# A nanobody against a TusA family sulfurtransferase

The starting design is a nanobody that sits against a helical face and adjoining loop of a TusA family sulfurtransferase from Thermoproteaceae.

Target sequence: MRIVARYSFSRDDSCHKMGLRHPAYILMEHLQRLAPGEAVEAATDDADWALTIETIAKAAGFKVEKRAEGPVAVLLIQKIL

Starting nanobody: QVQLQESGGGLVQAGGSLRLSCAASGRTVSDLTMGWYRQAPGKEREFVATIFRLGATMYADSVKGRFTISRDNAKNTVYLQMNSLKPEDTAVYYCAADEPLPEPSPSDSGKPPDYWGQGTQVTVSS

Predicted complex (target, then binder):
Amino acid sequence: MRIVARYSFSRDDSCHKMGLRHPAYILMEHLQRLAPGEAVEAATDDADWALTIETIAKAAGFKVEKRAEGPVAVLLIQKIL
Amino acid sequence: QVQLQESGGGLVQAGGSLRLSCAASGRTVSDLTMGWYRQAPGKEREFVATIFRLGATMYADSVKGRFTISRDNAKNTVYLQMNSLKPEDTAVYYCAADEPLPEPSPSDSGKPPDYWGQGTQVTVSS
């Protein structure tokens, strides 16, 4: 497994400030470019985004592992095949 | 070259509904991330809603539960259904779109959308 990028954002990085180029969107575009064995990491204290990212990634067939670091959810999203 | 044309704005009573349309040309809407912004007089433009290429949606907190973004690929059009309208929803509403990033990276965050429509006025009277 190789982590090729790390995305980090907070609840304060709201759509009001970042719009269509929010880091979570960029991350989801990146998932579509992953080769087998590659992974991206996402870190956020925004529980809604963490759930959304996990849900979409799992539905698209990615392996998702998550842990908590205080209020921050850390998702490791890996392309298996 | 992508062109976006909004329609469906107008005057509506508080509590009413409107549906905005954004017709795209030059590209298929399912190949883009599409969204809506709005700008009230004297305020900064703010994000309203987005629909990603894969179909997931996201909303500003101020409109969650009241607004719904959707896409009709056959008509190459994106919609914003606005229900339970309030006077604070009064603004010029802009359709916006982004191309897929060929090499996504964290540094792409916060960049403005690639394409904008000209806007449609929504006025909600109290």

Numbering is sequential along each chain and follows no antibody scheme. The binder's CDR1 and CDR2 meet target Y25, with CDR2 extending to target M28, Q32 and W49. Framework residues Y37 and F47 rest on the target loop around G19. The long CDR3 forms salt bridges to target R21 through D98 and D114, and reaches target H30, R33 and Y7.

All structures and outcomes described here are model predictions, not experimental measurements.

## 1. A96→L + L101→D + S109→Q

Binder A96 grazes target L20, and S109 rests on target P23. Binder L101 lies against target R21 and I26, its backbone hydrogen-bonded to target R33. The mutant comes out behind the start in the prediction and has no reliable pose. Aspartate may suit the leucine's partly nonpolar site poorly, but the three effects cannot be separated.

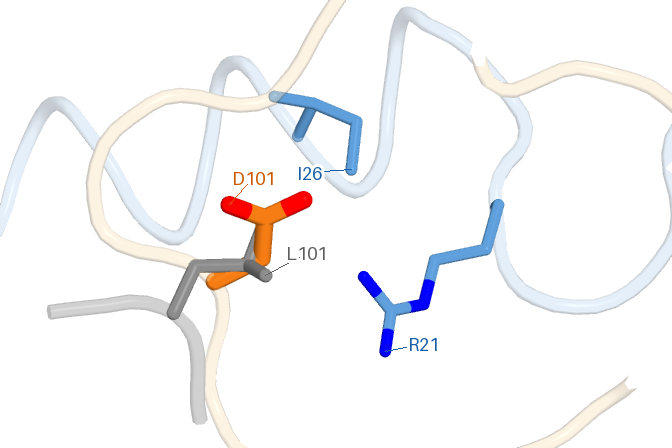
L101→D overlaid on the earlier pose, with the old side chain gray, the new one orange, and target R21 and I26 blue. These views use one predicted model apiece and draw its polar contacts as dashes; the discussion ignores those that don't recur across predictions.

## 2. L54→H + P102→W + P104→I + P106→M

Binder L54 touches target Q32. Among the CDR3 prolines, P102 skims target R33, P104 fits against target E29, H30 and R33, and P106 meets target Y7. The set is computed to be unfavorable, and its placement is uncertain. Proline restricts the backbone, so removing three may loosen the loop.

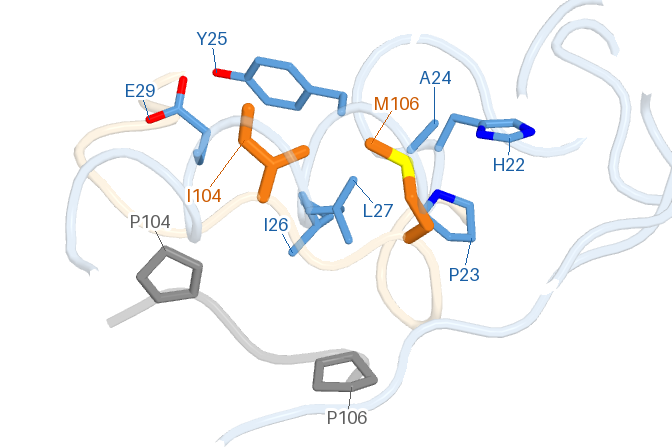
P104→I and P106→M overlaid on the earlier pose, near target H22 through L27 and E29.

## 3. M58→L + P106→D + D108→S

Binder M58, P106 and D108 contact target W49, Y7 and I26, respectively. Replacing them is predicted to weaken binding. No dependable pose emerges, though one plausible cost is a charged aspartate where proline lay against an aromatic residue.

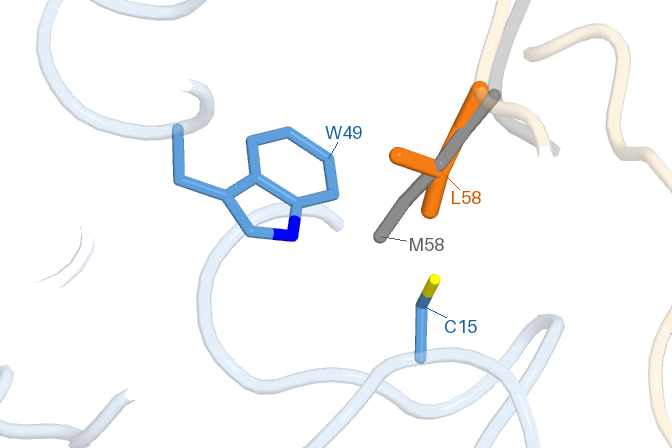
M58→L beside target C15 and W49.

## 4. M58→L + S105→N + S109→Y

Binder M58 leans on target W49, S105 brushes target Y7 and I26, and S109 meets target P23. This mutant is inferior by the score and cannot be placed with confidence. Tyrosine may be too bulky here, or leucine may fit the tryptophan less well than flexible methionine; neither is tested alone.

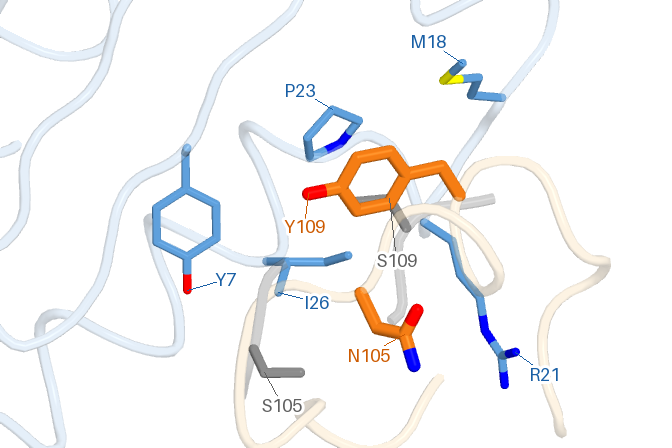
S109→Y and S105→N with target Y7, M18, R21, P23 and I26.

## 5. P106→S

Only binder P106, which rests on target Y7, changes. The substitution is computed to be unfavorable and leaves the pose uncertain. The proline evidently matters in itself, probably by offering a nonpolar ring to the tyrosine, stiffening CDR3, or both.

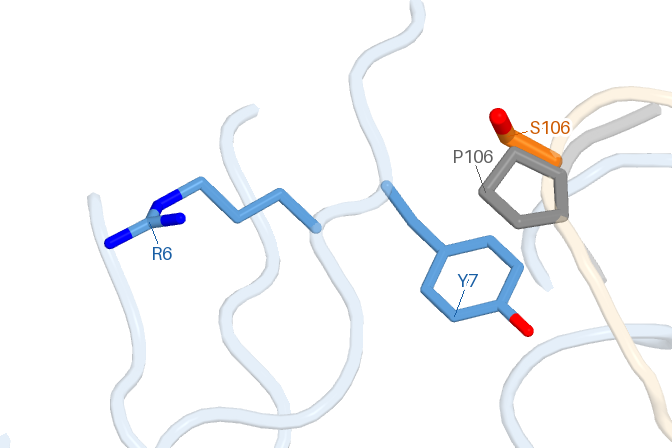
P106→S beside target R6 and Y7.

## 6. M34→P

In CDR1, M34 makes only glancing contact with target L20. The mutant comes out ahead in the prediction and becomes the best design so far.

The proline has no persistent target contact. Elsewhere, binder T33 gains a hydrogen bond to target E29, and the R45 and F47 backbones bond to those of target G19 and H16. Binder Y37 releases target L20, and F47 leaves target G19. The benefit appears indirect, and these exchanges do not clearly explain it.

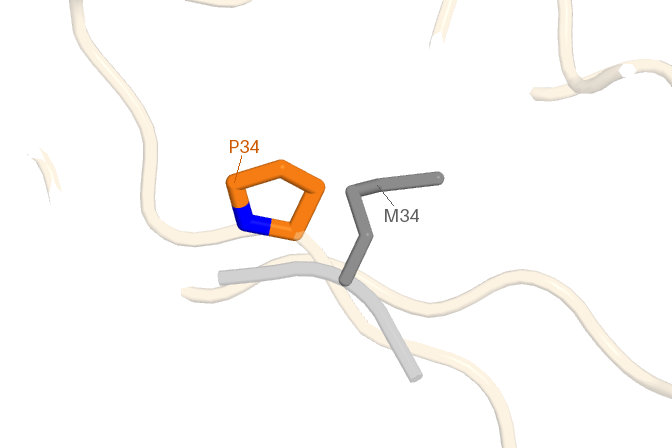
M34→P, with no target residue near enough to draw.

## 7. R53→S

In the design carrying P34, binder R53 touches and hydrogen-bonds to target Q32, close to the like charge of target R33. The score is essentially unchanged, and the substitution is not kept. Serine bonds to target Q32 through both backbone and side chain, suggesting that arginine's length and charge are dispensable.

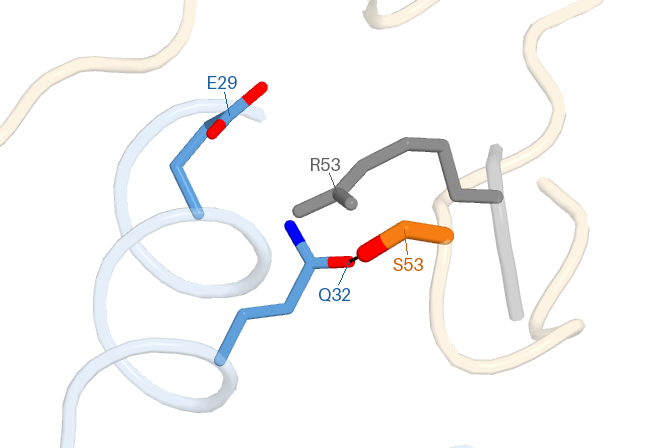
R53→S beside target E29 and Q32.

## 8. L54→I + D98→Y + G110→K

Binder L54 contacts target Q32, while D98 forms a salt bridge with target R21 and a hydrogen bond with target Y25. Binder G110 pairs with target R21 backbone to backbone. The combination is predicted to weaken binding and yields no trustworthy pose. Disturbing two partners of the same arginine is a likely cause.

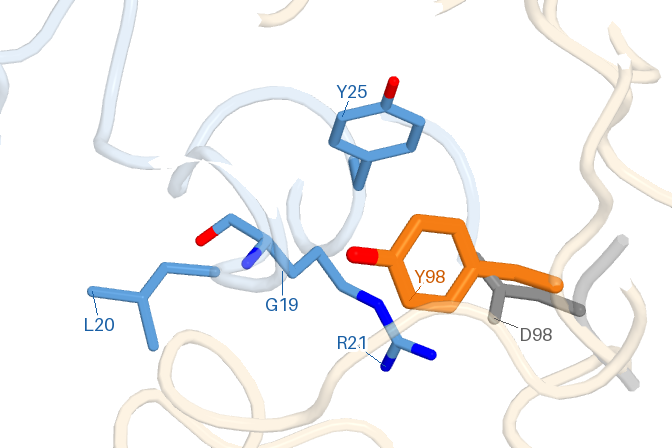
D98→Y among target G19, L20, R21 and Y25.

## 9. T50→S + F52→M + R53→Y + A56→V

All four positions lie in CDR2: T50 touches target Y25, F52 covers target Y25 and M28, R53 bonds to target Q32, and A56 meets target I56. The mutant is far superior by the score and is carried forward.

The pose shifts, reversing the contact exchanges that accompanied P34. Binder S50 hydrogen-bonds to target Y25 through side chain and backbone. Binder V56 adds a backbone bond to that tyrosine and nestles among target Y25, M28, W49, T52 and I56, while binder M52 and Y53 keep their predecessors' main partners. Fuller coverage of this largely nonpolar patch, with polar partners for the tyrosine, probably underlies the gain, although no single substitution can take the credit.

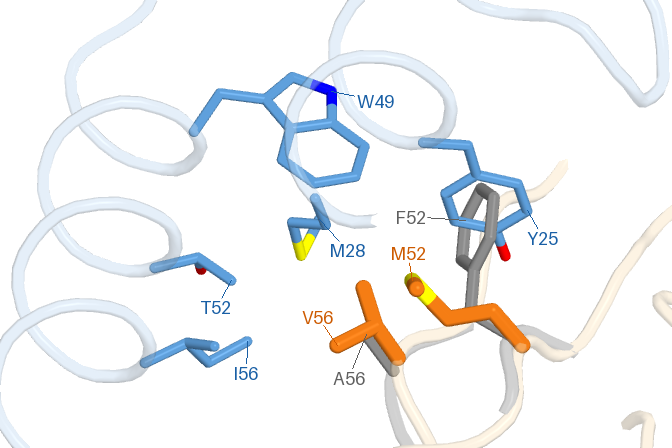
A56→V and F52→M, with the old binder overlaid on the new pose, near target Y25, M28, W49, T52 and I56.

## 10. T57→N

Binder T57, next to the new valine, only brushes target Y25. The mutant comes out far behind in the prediction. Asparagine makes no lasting target contact, and target Y25 loses its bonds to the binder's S50 and V56 backbones, along with its packing against binder T33. The β-branched threonine may hold CDR2 in the shape these contacts require.

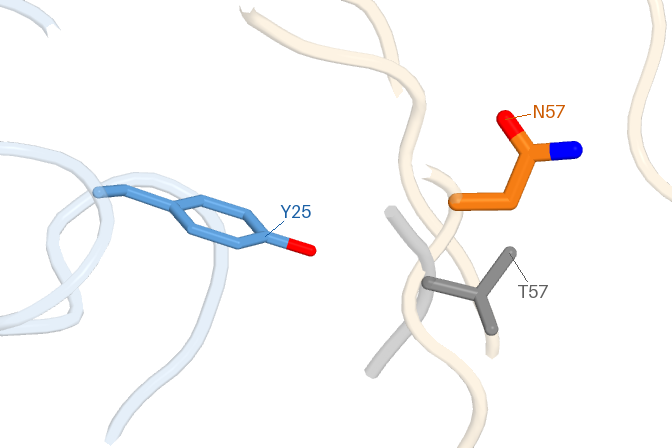
T57→N beside target Y25.

## 11. P34→M + M52→G + Y53→R

Binder P34 grazes target L20, M52 lies on target Y25 and M28, and Y53 touches and bonds to target Q32. Positions 34 and 53 return to their starting residues. The set is predicted to strengthen binding and becomes the best design so far.

The G52 backbone now hydrogen-bonds to target Y25, R53 keeps the bond to target Q32, and M34 remains peripheral. Binder L54 settles on target M28, and T33 reaches target L20. Glycine may let the backbone approach the tyrosine more closely, though its effect is not isolated.

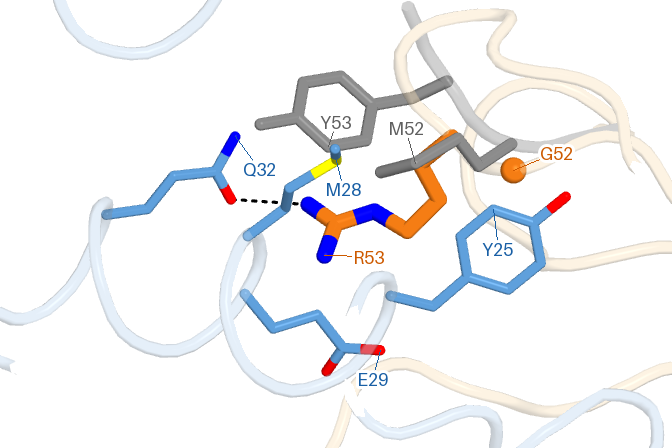
Y53→R and M52→G with target Y25, M28, E29 and Q32.

## 12. T33→F + G35→S + D98→K + G110→N

Binder T33 contacts target L20 and Y25, and G35 skims target L20. Binder D98 and G110 hold target R21 by a salt bridge and a backbone bond, respectively. The mutant is computed to be strongly unfavorable, with no credible pose. Lysine would put a positive charge against the arginine, and phenylalanine could add crowding.

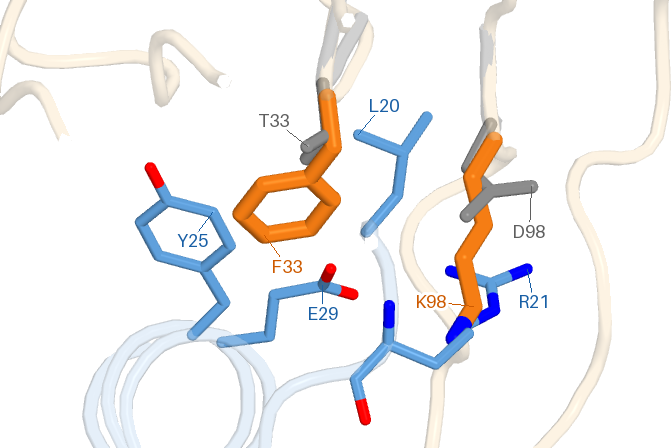
T33→F and D98→K overlaid on the earlier pose, near target L20, R21, Y25 and E29.

## 13. D98→N + L101→P + S109→W

Binder D98 pairs with target R21, L101 spans target R21, I26 and E29, and S109 touches target P23. By the score, this mutant is inferior.

Asparagine bonds to the target L20 backbone but forms no salt bridge, and proline gives up target R21 and I26. Tryptophan covers target M18 and P23, and binder R53 gains a salt bridge to target E29. However, backbone bonds from binder E99 and G110 to target R21 disappear, as does that from G52 to target Y25. The added contacts apparently cannot offset the losses around the target arginine.

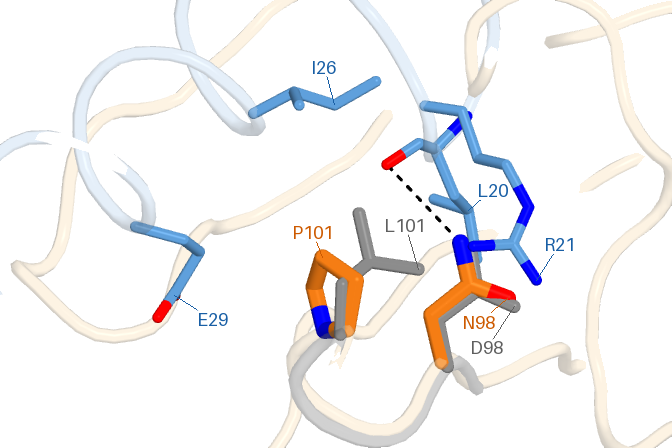
L101→P and D98→N with target L20, R21, I26 and E29.

## 14. S50→L

Binder S50 sits against target Y25 and hydrogen-bonds to it. Leucine is predicted to weaken binding greatly. It touches target L20 and Y25 but lacks the hydroxyl, and the tyrosine also loses its bond to binder G52 and its contact with binder T33. A bulky nonpolar group seems to disrupt a snug polar arrangement.

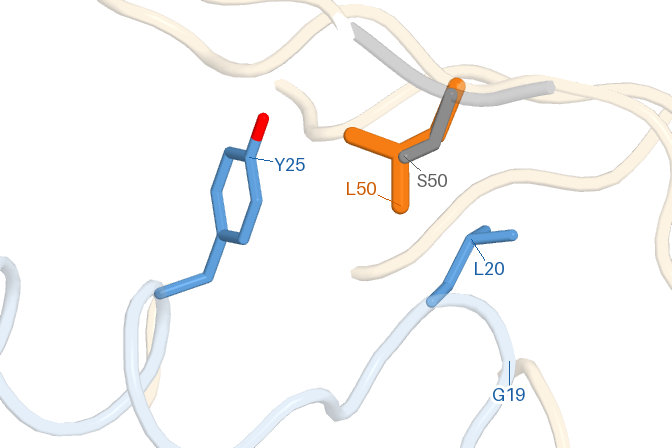
S50→L among target G19, L20 and Y25.

## 15. Y59→R

Binder Y59 lies at the interface edge, just reaching target C15. The mutant comes out level in the prediction and is not adopted. Arginine makes the same marginal contact, which suggests that this side chain contributes little.

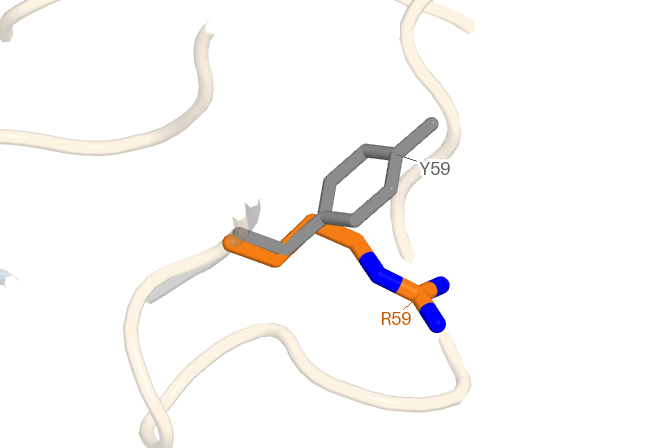
Y59→R, with no target residue close enough to show.

## 16. S50→D

Binder S50, a hydrogen-bond partner of target Y25, now becomes an acid. The substitution is computed to be unfavorable. Aspartate retains a bond to the tyrosine and touches target L20, while binder V56 loses target M28. The retained bond may explain why it costs less than leucine, while its extra size or partly buried charge may put it behind serine.

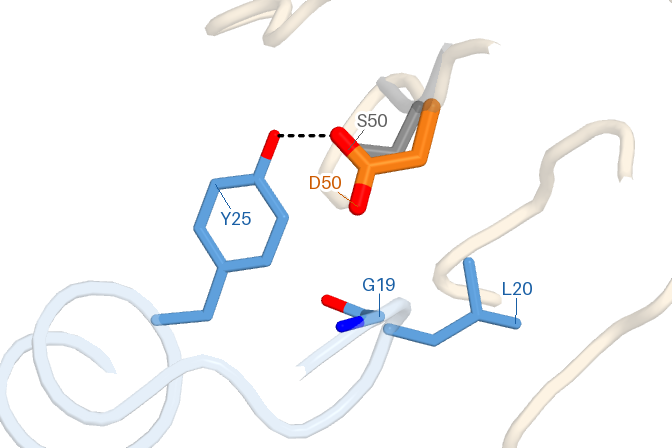
S50→D among target G19, L20 and Y25.

## 17. G52→L + L54→Y + Y59→L + S105→G

The binder's G52 backbone bonds to target Y25, and L54 rests on target M28. Binder Y59 grazes target C15, and S105 skims target Y7 and I26. The mutant is far inferior by the score.

Binder L52 contacts target Y25 and M28 without the backbone bond, and Y54 lies on target Q32. Positions 59 and 105 make little or no contact, and binder L101 loses target E29. Renewed bulk at position 52 is a plausible, unisolated cause.

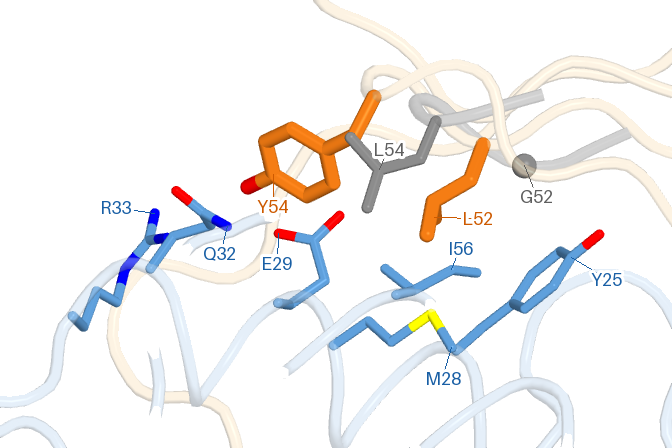
L54→Y and G52→L with target Y25, M28, E29, Q32, R33 and I56.

## 18. Y59→V

Binder Y59, in faint contact with target C15, is shortened to valine. The substitution is computed to be about neutral, and tyrosine stays. Valine has no consistent target contact, which, with the arginine result, points to a tolerant position.

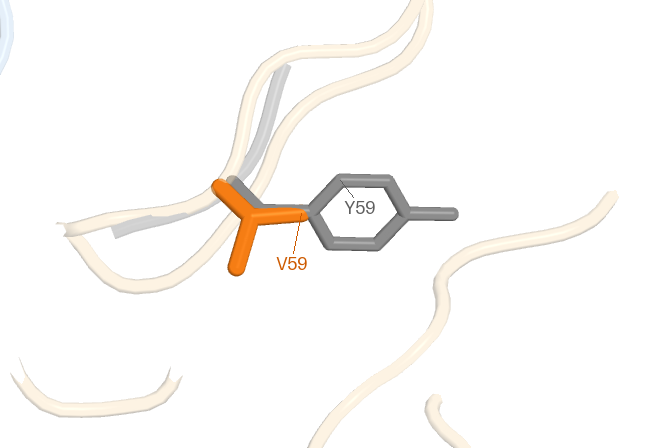
Y59→V, with no target residue within drawing distance.

## What the target wants from a binder

The best design overall is mutant 11, which comes out far ahead of the start in the prediction. Its net change is T50→S + F52→G + A56→V, all in CDR2.

Final nanobody: QVQLQESGGGLVQAGGSLRLSCAASGRTVSDLTMGWYRQAPGKEREFVASIGRLGVTMYADSVKGRFTISRDNAKNTVYLQMNSLKPEDTAVYYCAADEPLPEPSPSDSGKPPDYWGQGTQVTVSS

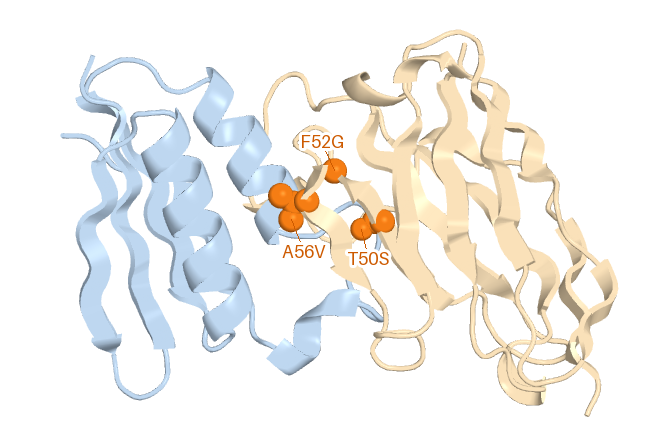
The final complex, with the target pale blue, the binder pale orange, and side chains that differ from the start as orange spheres.

The predictions favor a binder organized around target Y25 and R21. Around the tyrosine, they prefer a compact CDR2: a small, neutral hydrogen-bonding side chain at 50, glycine at 52, and valine at 56 reaching the patch around target M28 and W49. The evidence for 52 and 56 comes from combined substitutions. Binder T57 is worth keeping despite its scant contact.

Around target R21, the favored design has acidic residues at 98 and 114, leucine at 101, and backbone bonds from 99 and 110. Binder P104 and P106 extend the interface to target H30 and Y7, while T33, Y37 and P113 cover target L20. Among these binder residues, only P106 is tested alone.

Binder position 53 accepts different hydrogen-bond partners for target Q32, and 59 tolerates varied side chains. The predictions argue against bulk or negative charge at 50, asparagine at 57, loss of the proline at 106, and combinations that remove the acid at 98.